Researcher: A single tyrosine stands among the leucines, alanines and arginines of a mostly helical site on KhpA, an RNA-binding protein from the Terrabacteria group. What does a nanobody need to fit there?

The target sequence is: MSSIAAESKSISGLLEYLIKSLVDDPESVTITEVERPDITVYEVRVAPGDLGRIIGKQGRVVNALRTVARAAARGERRVQVEVISDAS

The starting nanobody is: QVQLQESGGGLVQPGGSLRLSCAASGFGGAYTIFYWVRQAPGEGREWVSVINWNRGTAYYADSVKGRFTIARDNVKNTLYLLMDSLKSDDTAVYYCAAFVVRRRELGASVHWGQGTQVTVSS

Folding the sequences together gives this model.
Amino acid sequence: MSSIAAESKSISGLLEYLIKSLVDDPESVTITEVERPDITVYEVRVAPGDLGRIIGKQGRVVNALRTVARAAARGERRVQVEVISDAS
Amino acid sequence: QVQLQESGGGLVQPGGSLRLSCAASGFGGAYTIFYWVRQAPGEGREWVSVINWNRGTAYYADSVKGRFTIARDNVKNTLYLLMDSLKSDDTAVYYCAAFVVRRRELGASVHWGQGTQVTVSS
């Protein structure tokens, strides 16, 4: 396993740690890294009962997670965190 | 008001050790996750280590795992980053940060210290 693969997962690992610390059902937490030309998107899935906890009032929790993710990026690419609902 | 103040930075030779401290206040009653981030000259920020204040569990970036240890002192409200086997590419400004969650309010905030310089050179 190369050091490049380990480094590319470091933000996902940090987000997973933070989100599992915040939710009632940590076993349902998944982080999916989606690479796009200009941006890396970290798609967050949690149990439906945890959606409000991760988004927070007026988006305050998810915006704090975005702040942490951007601080963890080395400034080489843009990053975004999106909370994915499976209600469709 | 959450306040964070780092100290303990300095100049050290490769292979050496340092202990950074982060004095924290104003987070009482909140679910708090503390972390260390570093920024080398001309580079973006890199997270280093994180600790759940309430549970004491820790997680490390692969670049420092096995060399750095994050610890807490609940009495002094102080976080530590114990750095061993330092290398020149560990040279950076190290910031203490807090992710503070107030669960009843469904709110969160992020707070930063001023940073402390660590320089590893012969």

Modeller: Every structure and outcome here is a computational prediction, with no experimental check. Numbering is sequential along each chain, with no antibody scheme. Your tyrosine is the target's Y17, and the binder's CDR2 loop covers it along with L14. CDR1 meets the target's L18, S21 and L22, while CDR3 reaches target residues L22 and G56 through T67. The framework lies against the target's S10, L14, A71, A72 and R74. The starting design is the reference until a variant outranks it.

Researcher: The first round changes V to F at position 50, in CDR2. What happens?

Modeller: The modelled interface deteriorates. V50 rests against the target's L14 and Y17, whereas the phenylalanine variant cannot be placed with confidence. The space probably suits a small hydrophobic side chain better than a ring, and valine stays.

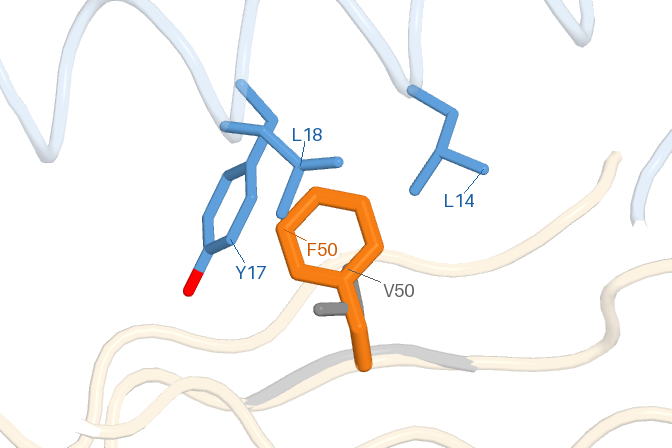
V to F at position 50, with the variant laid onto the earlier design's pose, showing the old side chain in gray, the new one in orange and target residues L14, Y17 and L18 in blue. The close-ups each come from a single predicted structure, whose polar contacts are dashed; the description keeps to bonds found in a majority of the models.

Researcher: And V to F at position 110, in CDR3?

Modeller: This mutation also makes the modelled interface deteriorate, so it is dropped. V110 sits against the target's A64 and T67, and with phenylalanine no reliable arrangement emerges. A ring may be too bulky to lie so close to that helix.

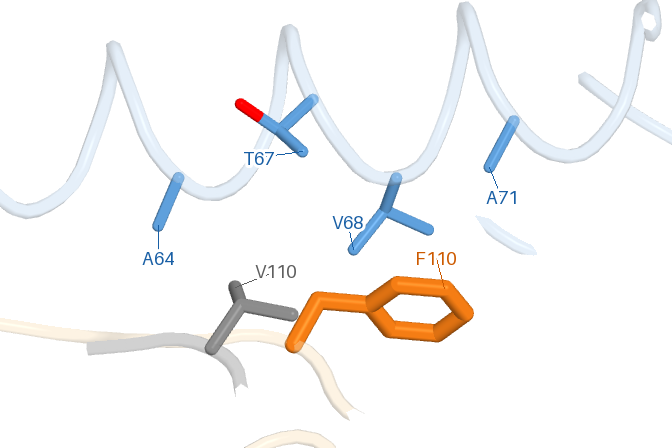
V to F at position 110, with target residues A64, T67, V68 and A71.

Researcher: What about G to S at position 107, also in CDR3?

Modeller: The modelled interface improves greatly. Glycine only grazes the target's R60 and V61, while serine settles against R60. Elsewhere, the binder's R45 gains a hydrogen bond to the backbone of the target's A71. Serine offers a small contact surface and is less flexible than glycine, which may steady the loop. This variant becomes the reference.

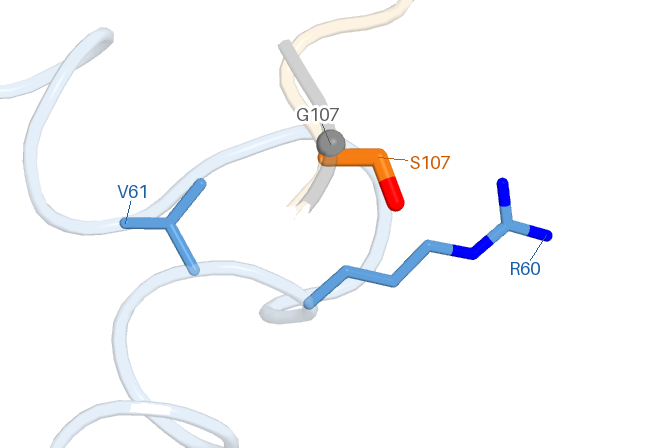
G to S at position 107, with target residues R60 and V61.

Researcher: How does V to T at position 101, in the same loop, compare?

Modeller: With threonine, the modelled interface deteriorates. Both side chains contact the target's L22, and the binder's R103 even gains a salt bridge to the target's D24 and contact with its R53. Threonine has valine's shape but trades a methyl for a hydroxyl, so the likely cost is a polar group beside leucine. V101 is kept.

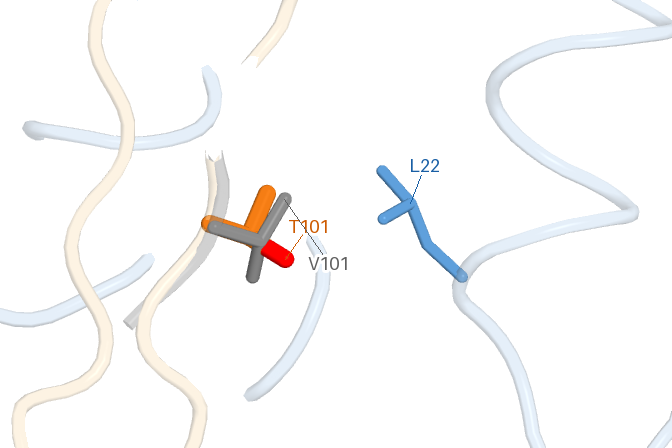
V to T at position 101, with target residue L22.

Researcher: Next is L to P at position 106, still in CDR3.

Modeller: The modelled interface deteriorates sharply, and the reference holds. Leucine lies against G56 and K57 in a target loop and shares a backbone hydrogen bond with K57. Proline retains the bond but loses the packing, and the binder's R45 loses both its hydrogen bond and its packing with the target's A71. Proline's rigid ring may distort CDR3 enough to shift the binder.

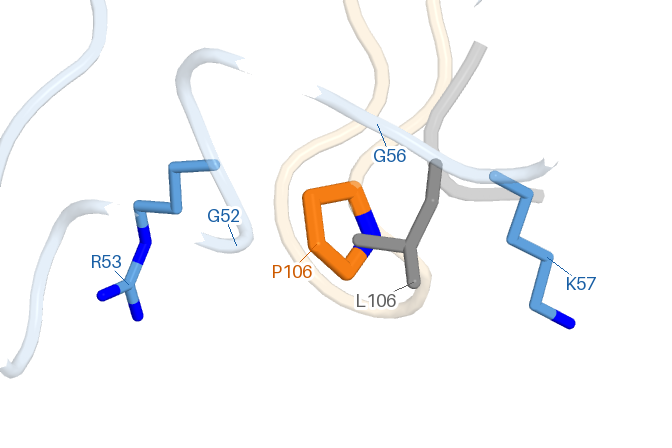
L to P at position 106, with target residues G52, R53, G56 and K57.

Researcher: What does V to Y at position 110 do?

Modeller: It causes a large deterioration in the modelled interface. In the current reference, V110 nestles among the target's A64, T67 and V68, but the tyrosine variant has no dependable placement. Both aromatic replacements fare poorly, which suggests limited room. Valine remains.

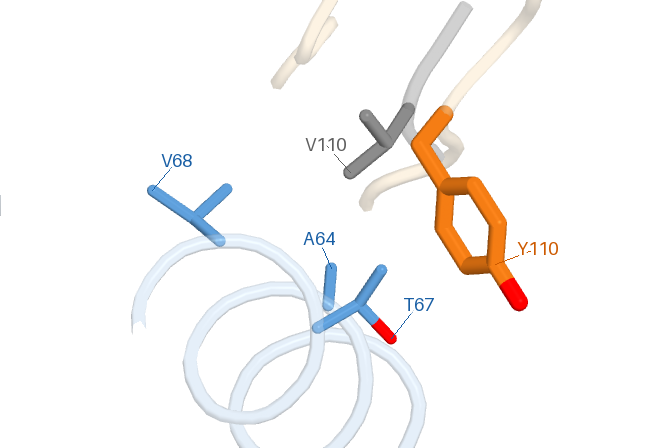
V to Y at position 110, with target residues A64, T67 and V68.

Researcher: And L to N at position 106?

Modeller: The modelled interface is essentially unchanged, so the reference keeps leucine. Asparagine gives up packing against the target's K57 but preserves the backbone hydrogen bond to it and the contact with G56. Taken with proline, this suggests that the loop's shape and its fit at G56 matter more than a hydrophobic side chain.

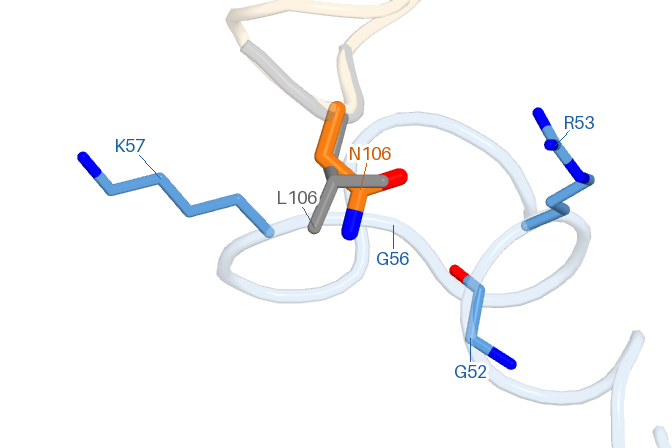
L to N at position 106, with target residues G52, R53, G56 and K57.

Researcher: The next round takes F to D at position 99, near the start of CDR3.

Modeller: Here the modelled interface deteriorates severely. F99 contacts a hydrophobic patch made of the target's L22, A64, L65 and V68. With aspartate, the binder's position becomes uncertain. Burying a charge among those residues would probably cost it its water without supplying a partner. The mutation is discarded.

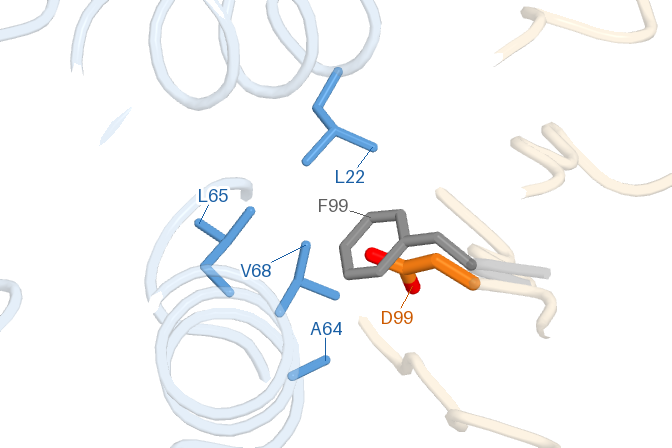
F to D at position 99, with target residues L22, A64, L65 and V68.

Researcher: What follows from R to D at position 55, in CDR2?

Modeller: A steep deterioration of the modelled interface, so arginine stays. R55 has no consistent contact with the target, yet the aspartate variant cannot be positioned reliably. The contacts do not explain this, though reversing the charge might affect the loop or longer-range electrostatics.

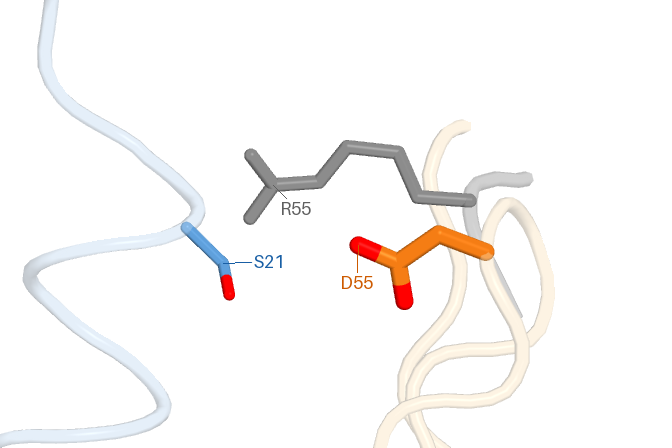
R to D at position 55, with target residue S21.

Researcher: How about I to V at position 33, in CDR1?

Modeller: The modelled interface deteriorates. Either residue touches the target's L18. With valine, however, the binder's R45 loses its hydrogen bond and packing with the target's A71, while the binder's E46 gains packing against the target's R74. The shorter side chain may change how the binder seats itself. Isoleucine is retained.

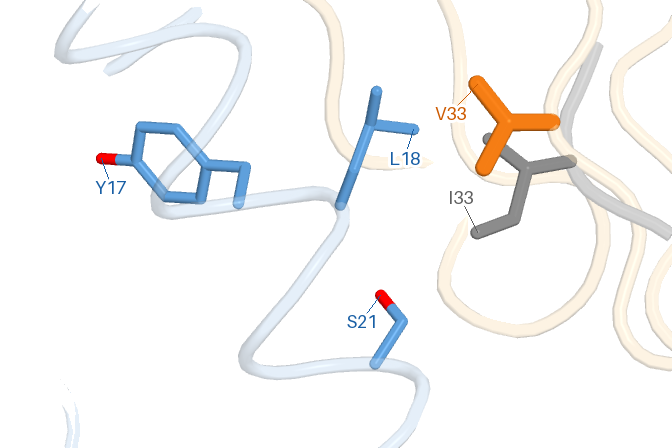
I to V at position 33, with target residues Y17, L18 and S21.

Researcher: And F to V at position 99?

Modeller: That makes the modelled interface deteriorate, and it is not carried forward. Where phenylalanine spans the target's L22, A64, L65 and V68, valine only brushes V68. It is hydrophobic, but apparently too short to serve this patch.

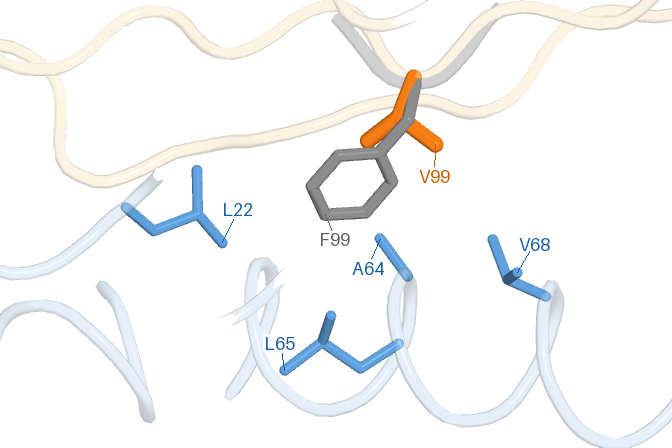
F to V at position 99, with target residues L22, A64, L65 and V68.

Researcher: What about F to L at position 99?

Modeller: The modelled interface improves, giving a new reference. Leucine makes only light contact with the target's L18, A64 and L65, in place of phenylalanine's firmer packing, so contacts alone do not account for the gain. Perhaps leucine reaches farther than valine and is easier to accommodate than a ring, while avoiding aspartate's charge.

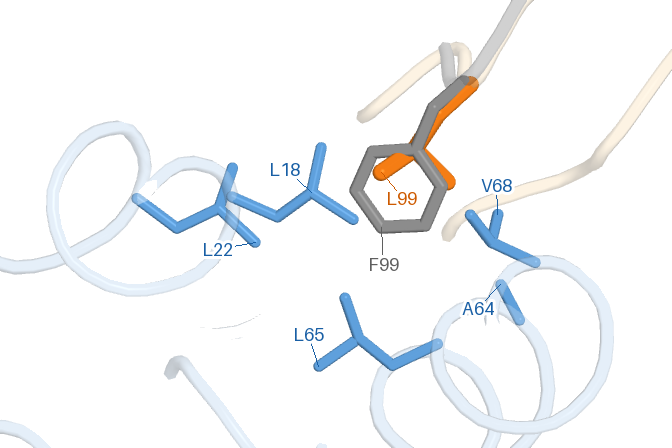
F to L at position 99, with target residues L18, L22, A64, L65 and V68.

Researcher: One round combines I to L at position 51 in CDR2 with L to F at position 106 and S to G at position 107 in CDR3. How does it fare?

Modeller: The modelled interface deteriorates markedly, and none of these is kept. Position 51 loses its faint contact with the target's Y17. F106 loses leucine's packing against the target's G56 and K57, along with the backbone hydrogen bond, and merely skims R60. G107 also only skims that arginine, where serine rests against it, and the binder's R45 stops packing against the target's A71. Disruption of CDR3 is a plausible cause, but the mutations' individual shares cannot be separated.

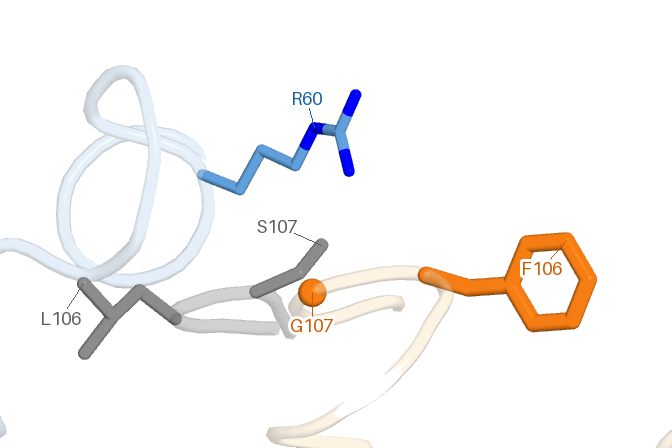
L to F at position 106 and S to G at position 107, with the old binder laid onto the new pose and target residue R60 drawn.

Researcher: What about Y to L at position 31 and I to V at position 33 in CDR1, together with V to Y at position 50 in CDR2?

Modeller: Together they make the modelled interface deteriorate greatly, so the reference stands. There, Y31 contacts the target's S21 and L22 and hydrogen bonds to the S21 backbone, I33 meets the target's L18, and V50 meets its L14 and Y17. The variant yields no trustworthy arrangement. Valine at 33 and a ring at 50 each fare poorly in other rounds, making them suspects, but this round isolates neither.

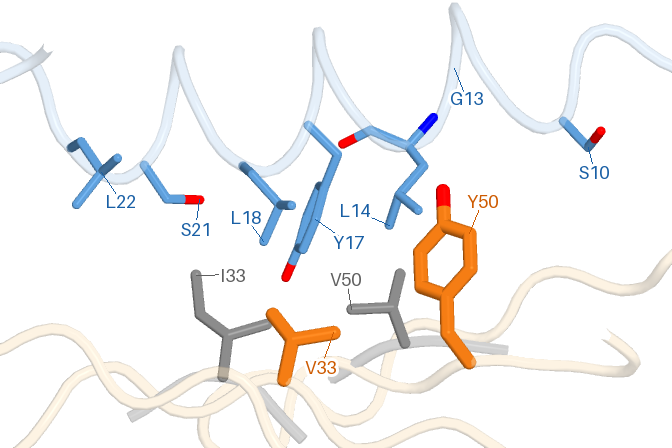
V to Y at position 50 and I to V at position 33, with target residues including L14, Y17, L18, S21 and L22.

Researcher: And Y to L at position 31 with two CDR2 mutations, N to R at position 54 and A to T at position 58?

Modeller: The modelled interface improves, and all three enter the reference. L31 keeps contact with the target's L22 but gives up tyrosine's packing and hydrogen bond at S21. Position 54 has no lasting target contact before or after, and position 58 stays at the edge of the target's Y17. The binder's R103 gains a salt bridge with the target's D24. That may help, although the same bridge appears in the poorer T101 variant. No single mutation can take the credit.

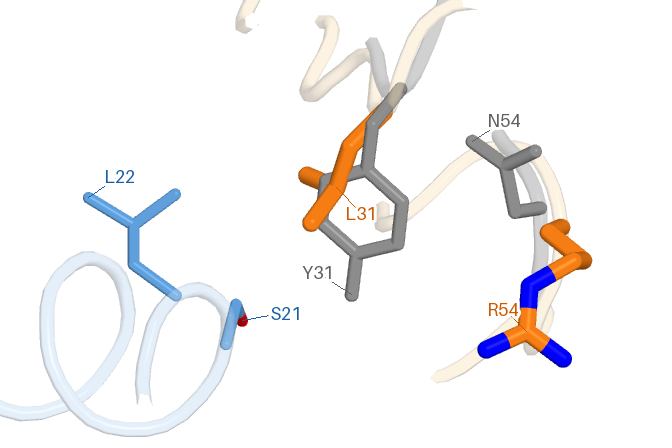
Y to L at position 31 and N to R at position 54, with target residues S21 and L22.

Researcher: What happens with S to Y at position 109, in CDR3?

Modeller: The modelled interface deteriorates, so serine stays. Both residues only graze the target's A64, and the binder's G44 gains a backbone hydrogen bond with the target's R74. The ring adds bulk without new packing, but the contacts give no clear reason for the decline.

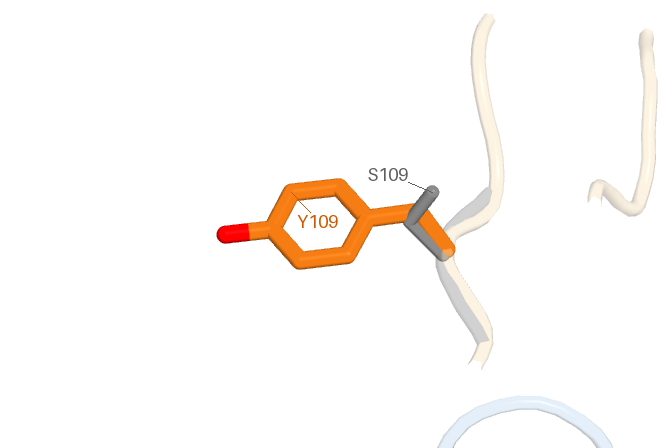
S to Y at position 109, with no target residue close enough to be drawn.

Researcher: Which design comes out best overall?

Modeller: The one carrying Y to L at position 31, N to R at position 54, A to T at position 58, F to L at position 99 and G to S at position 107. Its modelled interface is confident and greatly improved over the start.

Its sequence is: QVQLQESGGGLVQPGGSLRLSCAASGFGGALTIFYWVRQAPGEGREWVSVINWRRGTTYYADSVKGRFTIARDNVKNTLYLLMDSLKSDDTAVYYCAALVVRRRELSASVHWGQGTQVTVSS

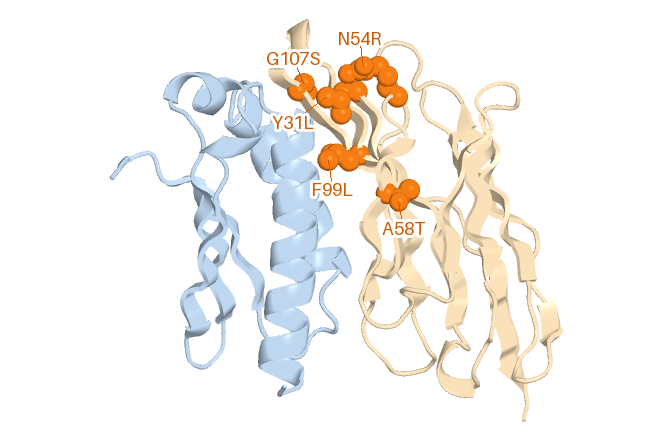
The whole final complex, with the target pale blue, the binder pale orange and the side chains that differ from the start as orange spheres.

Researcher: So what does this target want from a binder?

Modeller: The predictions favor well-sized aliphatic side chains against its helices. Naming the binder first in each pair, that means V50 against L14 and Y17, I33 against Y17 and L18, L31 and V101 against L22, and V110 against A64, T67 and V68. Leucine is the best of the residues tried at 99.

Around that core, the binder's N52 and T57 make backbone hydrogen bonds to the target's Y17, and Y59 lies against it. In the framework, W47 meets the target's S10, L14 and A72, W112 and R45 meet its A71, and E46 pairs with its R74, although no round varies these residues. In CDR3, the predictions favor serine at 107 beside the target's R60, and either leucine or asparagine at 106, touching the target's G56 and bonding to its K57 backbone.

They disfavor aromatic rings at 50, 109 and 110, shortening to valine at 33 or 99, threonine at 101, proline at 106, and aspartate at 55 or 99.